A nanobody against a four helix bundle protein from Bacteroidota

A methionine, with its long, flexible, sulfur-bearing side chain, lies among the nonpolar residues on the helical surface of the target, a four helix bundle protein from Bacteroidota. The binder that covers it is a nanobody. Every statement about binding here rests on a prediction, and structures and outcomes alike are computed rather than measured.

Target sequence: MSCIFYTSQIKRAADSVVLNIAEGSTGQTKPVFKQFLGYSLRSAIEVVSCLFIAKKRDYLKQDQFSQLYSDYEILVKMITTLRNSLN

Starting nanobody: EVQLVESGGGLVQPGGSLTLSCAASGFTISTYSVAWYRQAPGKKRELVAGIFLGDITFYMDSVKGRFTISRDNAKNSVYLQMNSLRAEDTAVYYCAALRITYGSSRYWGQGTLVTVSS

At the start, binder residues A35, F52 and F58 surround that methionine, target M78. The binder's CDR2 also reaches target I21, F33 and L82, while CDR3 lies over target D71, Y72, I74 and L75. Each trial alters the parent sequence, meaning the best nanobody so far, and is compared with it.

Trial 1 changes F to I at position 52 and I to V at position 100, and the predicted effect is neutral. In CDR2, F52 lies against target I21, M78, I79 and L82, and isoleucine keeps all but I79. In CDR3, the shorter valine holds target L75 but loses Y72. New contacts may compensate, since binder L47 meets target M78 and binder L53 meets target I21 and A22. The parent sequence stays as it is.

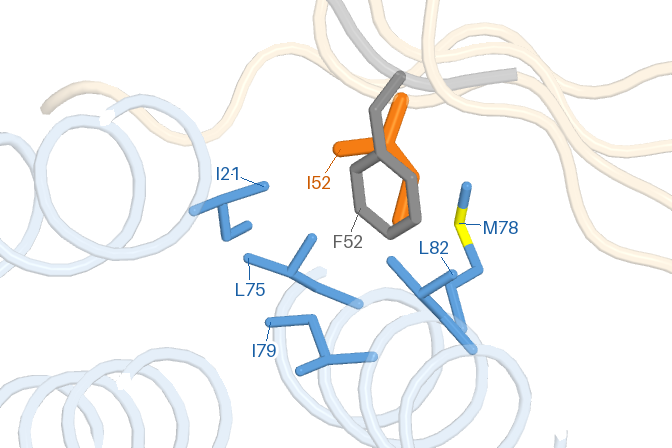
F to I at position 52 is shown with the old side chain gray, the new one orange, and target I21, L75, M78, I79 and L82 blue. The close-ups each come from a single predicted structure, whose polar contacts are dashed; the discussion ignores those that don't recur across predictions.

Trial 2 pairs T to S at position 31 with F to L at position 52 and is predicted to weaken binding greatly. The variant cannot be placed reliably on the target. T31 in CDR1 has no lasting contact, whereas F52 sits in the nonpolar centre, so the leucine is the likelier cause, though this trial cannot separate them.

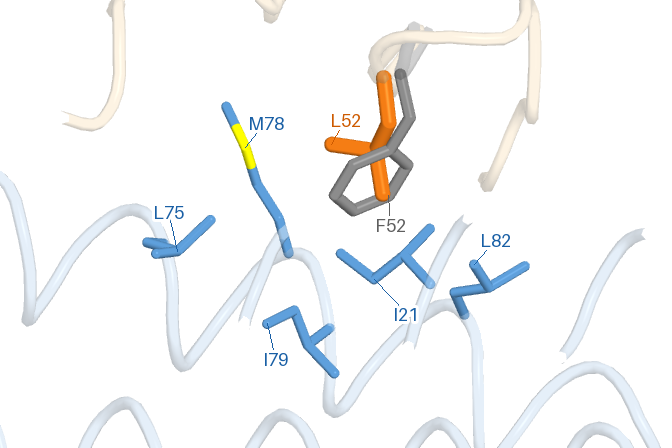
F to L at position 52 appears among target I21, M78, I79 and L82.

Trial 3, R to S at position 106, is predicted to strengthen binding. This CDR3 arginine forms a salt bridge with target D71, hydrogen bonds to target S70 and leans on target I74. Serine exchanges these for hydrogen bonds to target Q67 and D71. A short hydroxyl group may fit this polar edge better than a long, mobile, charged chain. S106 joins the parent sequence.

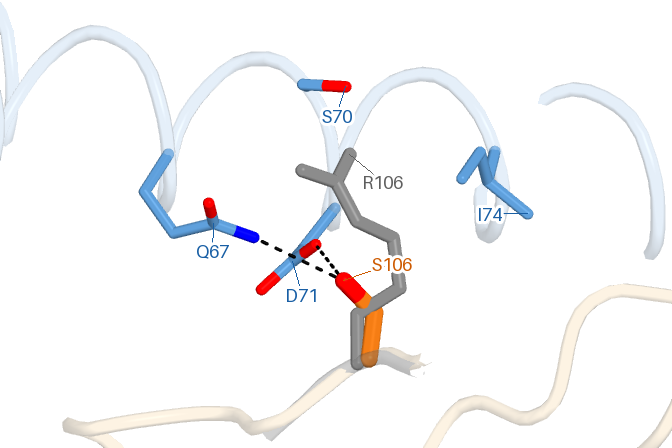
R to S at position 106 is drawn beside target Q67, S70, D71 and I74.

In trial 4, A to Y at position 35 and I to L at position 100 are predicted to destabilize the complex severely. In the parent sequence, the methyl group of A35 in CDR1 meets target M78, and I100 rests on target Y72 and L75. No dependable arrangement emerges for the variant. Tyrosine may crowd the methionine, or leucine's different branching may fit poorly.

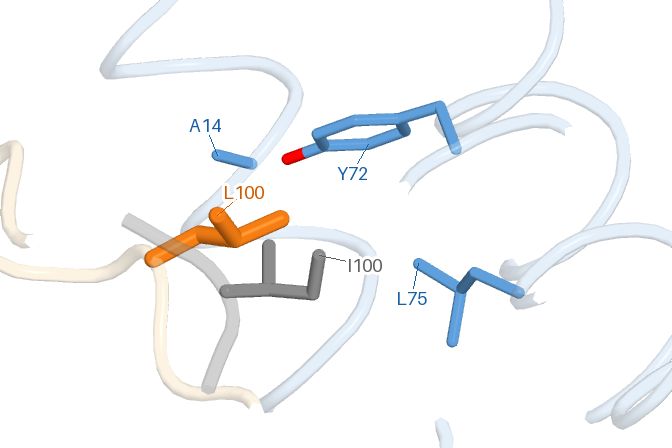
I to L at position 100 is shown with target A14, Y72 and L75.

Trial 5 changes S to Q at position 106, and the predicted effect is negative. Glutamine keeps the hydrogen bond to target D71 but loses the one to Q67. With arginine also less favored than serine, the position seems to need shortness as well as polarity.

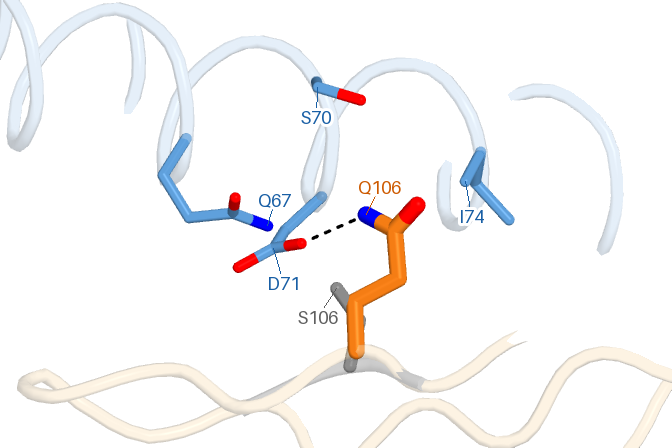
S to Q at position 106 appears near target Q67 and D71.

Trial 6 makes the change F to L at position 52 alone, which is predicted to diminish binding sharply. With the ring gone from target I21, M78, I79 and L82, the nanobody has no convincing placement, so this change could account for trial 2 as well. Because isoleucine is tolerated in trial 1, alongside V100, shape probably matters more than aromaticity itself.

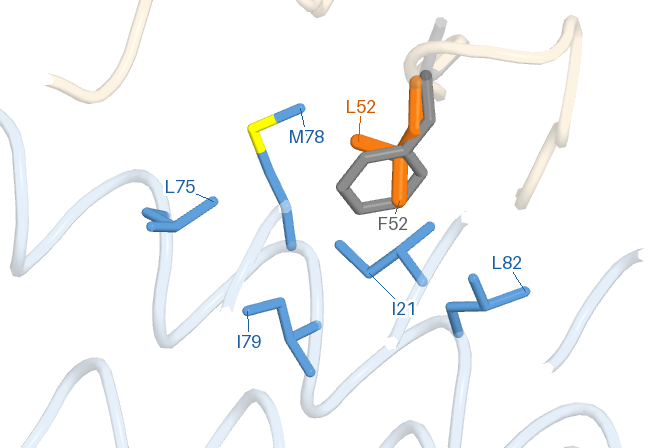
F to L at position 52 is drawn with target I21, L75, M78, I79 and L82.

Trial 7 combines T to Y at position 101 and S to Y at position 105, with a strongly negative predicted effect. Both original CDR3 residues only graze the target, T101 at target A14 and Y72, and S105 at target D71. Large rings might clash there or reshape the loop, but the modelled complex is too uncertain to tell.

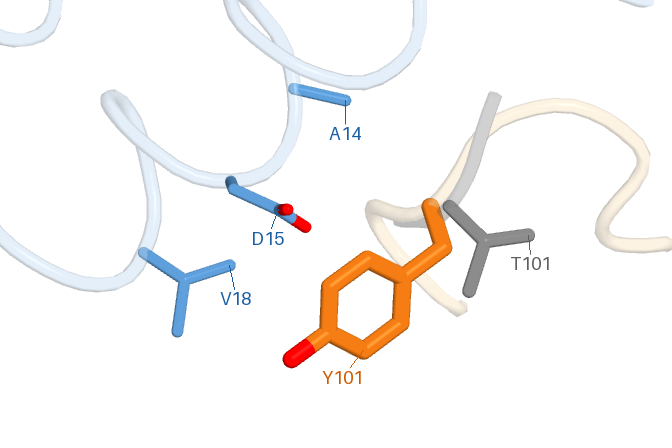
T to Y at position 101 is shown beside target A14, D15 and V18.

In trial 8, Y to F at position 102 is predicted to weaken binding. The CDR3 tyrosine rests against target K11, and phenylalanine adds target T7 and I10. Binder Y37 also gains target I74, and binder I100 gains target V17 and V18. However, binder S104 loses its contact and hydrogen bond with target D71, a polar loss that may outweigh the added packing.

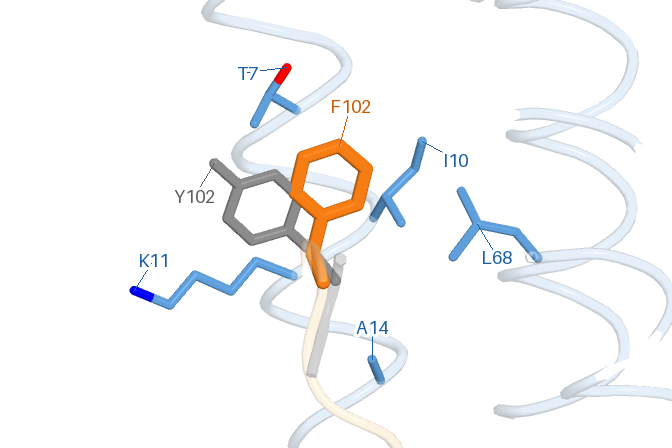
Y to F at position 102 appears with target T7, I10 and K11.

Trial 9, S to G at position 33 with Y to D at position 102, is predicted to destabilize the complex greatly. S33 in CDR1 brushes target M78, and glycine could loosen the backbone there. Aspartate removes the ring that meets target K11, although its charge might suit a lysine. Without a trustworthy structure, the cause remains open.

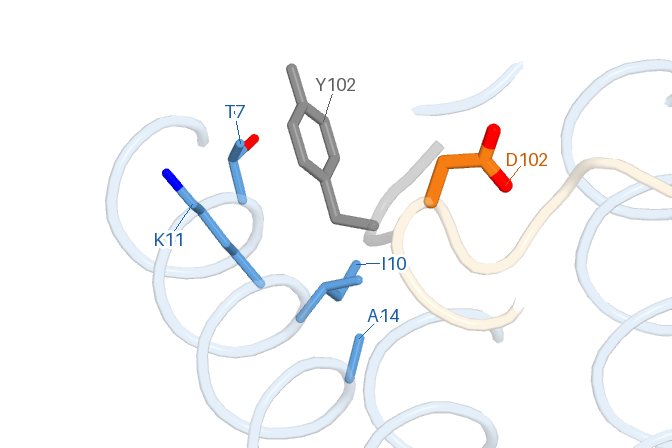
Y to D at position 102 is shown near target T7, I10, K11 and A14, with the variant laid onto the earlier design's pose.

Trial 10 brings V to M at position 34 and Y to W at position 102, which together are predicted to diminish binding. Either residue at CDR1 position 34 only skims target M78. Tryptophan spreads over target I10, K11 and L68, binder L47 gains target M78, and binder I100 trades target Y72 for V18. As in trial 8, broader contact at position 102 comes without a predicted benefit.

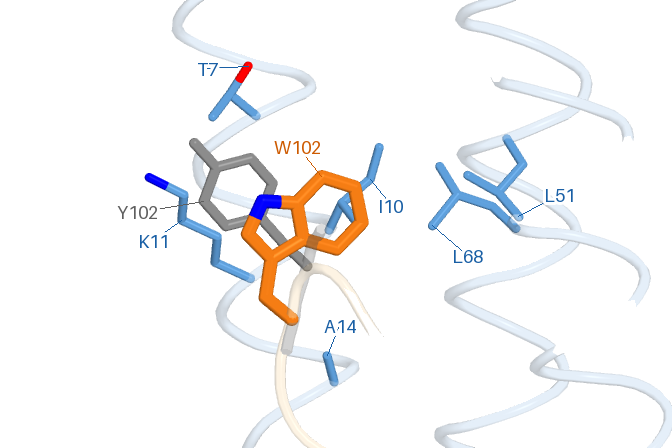
Y to W at position 102 is drawn among target I10, K11 and L68.

For trial 11, S to G at position 33 and A to V at position 35, the predicted effect is strongly negative. Both positions face target M78 in the parent sequence, and the variant finds no reliable fit. Valine may be too bulky, or glycine too flexible. Both positions have now figured repeatedly in large losses, but neither in isolation.

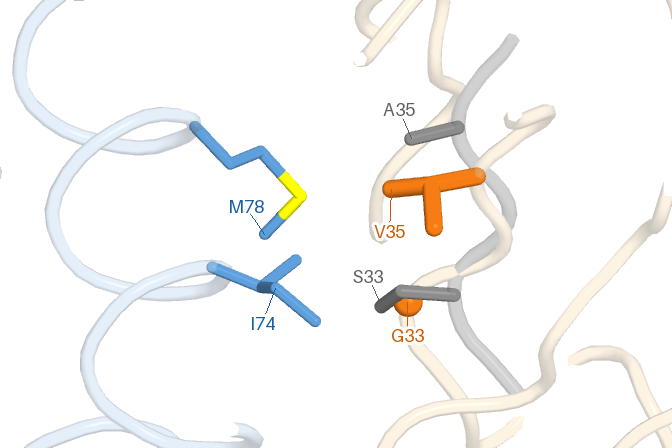
A to V at position 35 and S to G at position 33 appear beside target I74 and M78.

Trial 12 changes F to Y at position 58 and Y to E at position 102, and is predicted to boost binding. In CDR2, tyrosine preserves the ring's contacts with target M78, T81 and L82. Glutamate leaves target K11 and has no steady partner, so no salt bridge explains the gain. Elsewhere, binder L47 and L98 reach target M78, and binder K64 hydrogen bonds to the backbone of target S85. Closer seating around the methionine is a plausible reason, though neither change can take sole credit. Both are carried forward.

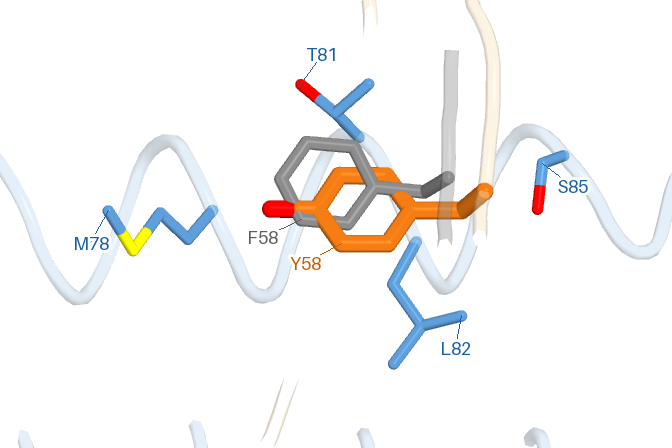
F to Y at position 58 is shown with target M78, T81, L82 and S85.

In trial 13, I to W at position 100 and S to N at position 105 are predicted to weaken binding severely. I100 now nestles among target A14, V17, V18, Y72 and L75, while S105 is just within reach of target D71. The variant yields no credible complex. Tryptophan may overfill the nonpolar groove, though asparagine could contribute.

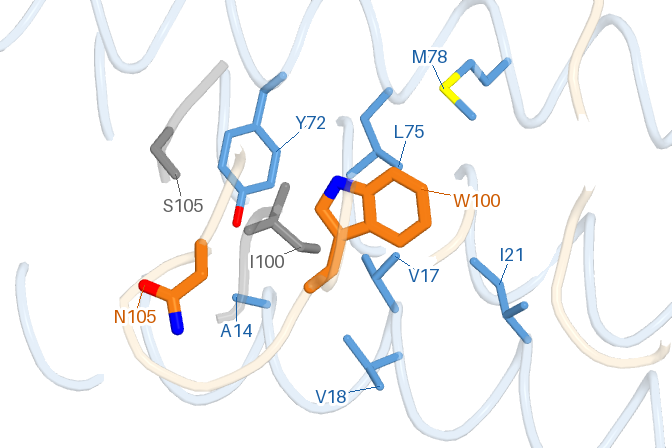
I to W at position 100 and S to N at position 105 are drawn with target A14, V17, V18, Y72 and L75.

Trial 14, L to P at position 53 with T to I at position 57, is predicted to stabilize the complex. Proline gives up leucine's contact with target I21, and isoleucine lightly meets target L82, where threonine has no steady contact. These contacts do not explain the gain, which might instead reflect a better-shaped CDR2. Both changes enter the parent sequence.

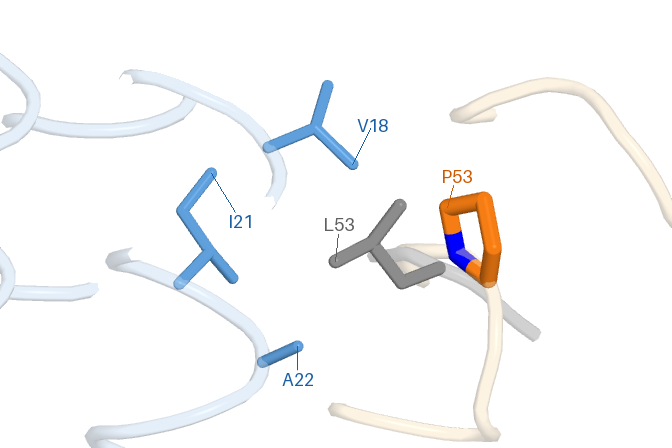
L to P at position 53 appears near target V18, I21 and A22.

Trial 15 joins S to T at position 105 with S to L at position 106, and the predicted effect is strongly negative. Leucine's side chain cannot make the hydrogen bonds that S106 forms with target Q67 and D71, and threonine adds bulk near that aspartate. Lost polar pairing is a reasonable inference, although the variant's placement is unresolved.

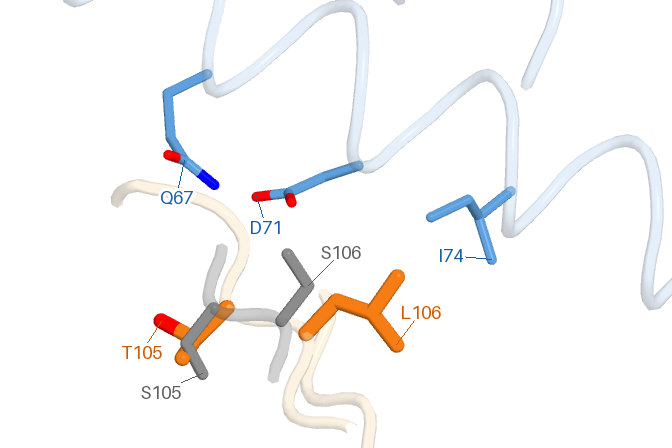
S to L at position 106 and S to T at position 105 are shown beside target Q67, D71 and I74.

In trial 16, Y to W at position 58 and I to W at position 100 are predicted to diminish binding greatly. The larger rings replace side chains fitted against target M78, T81 and L82 and into the groove by target V18 and L75, and no firm model results. Tryptophan at position 100 is suspect, as in trial 13, but again it is not tested alone.

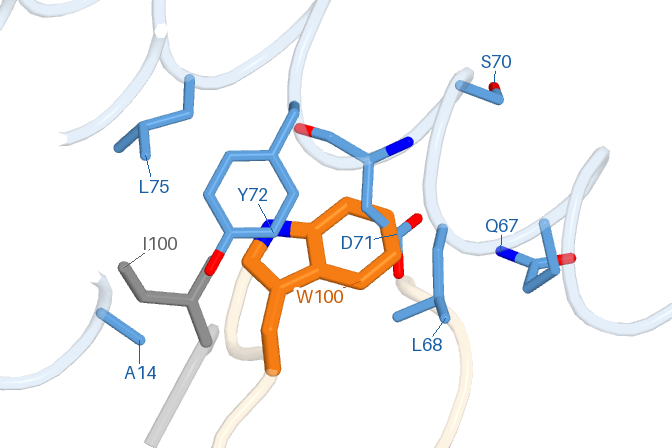
I to W at position 100 is shown near target A14, D71, Y72 and L75, with the variant laid onto the earlier design's pose.

The best design is that of trial 14, which carries P53, I57, Y58, E102 and S106. It is predicted to bind far better than the starting nanobody, with moderate confidence in the modelled interface.

Final sequence: EVQLVESGGGLVQPGGSLTLSCAASGFTISTYSVAWYRQAPGKKRELVAGIFPGDIIYYMDSVKGRFTISRDNAKNSVYLQMNSLRAEDTAVYYCAALRITEGSSSYWGQGTLVTVSS

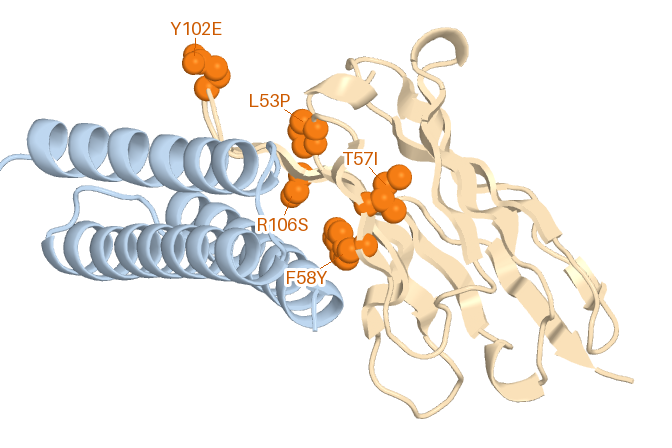
The whole final complex is shown with the target pale blue, the binder pale orange, and side chains that differ from the start as orange spheres.

The predictions favor a binder that encloses target M78 and its neighbors with closely fitted nonpolar groups: F52, a phenyl-sized ring at position 58, a small A35, and aliphatic L47, I56, L98 and I100. At the polar edge, they favor short hydrogen-bonding side chains, with binder S104 and S106 facing target D71 and the latter also reaching target Q67. Binder positions 53 and 102 need no steady contact. Single changes argue against leucine at 52, arginine or glutamine at 106, and phenylalanine at 102. Paired changes argue, less certainly, against glycine at 33, added bulk at 35, 101 or 105, tryptophan at 58, 100 or 102, and leucine at 106.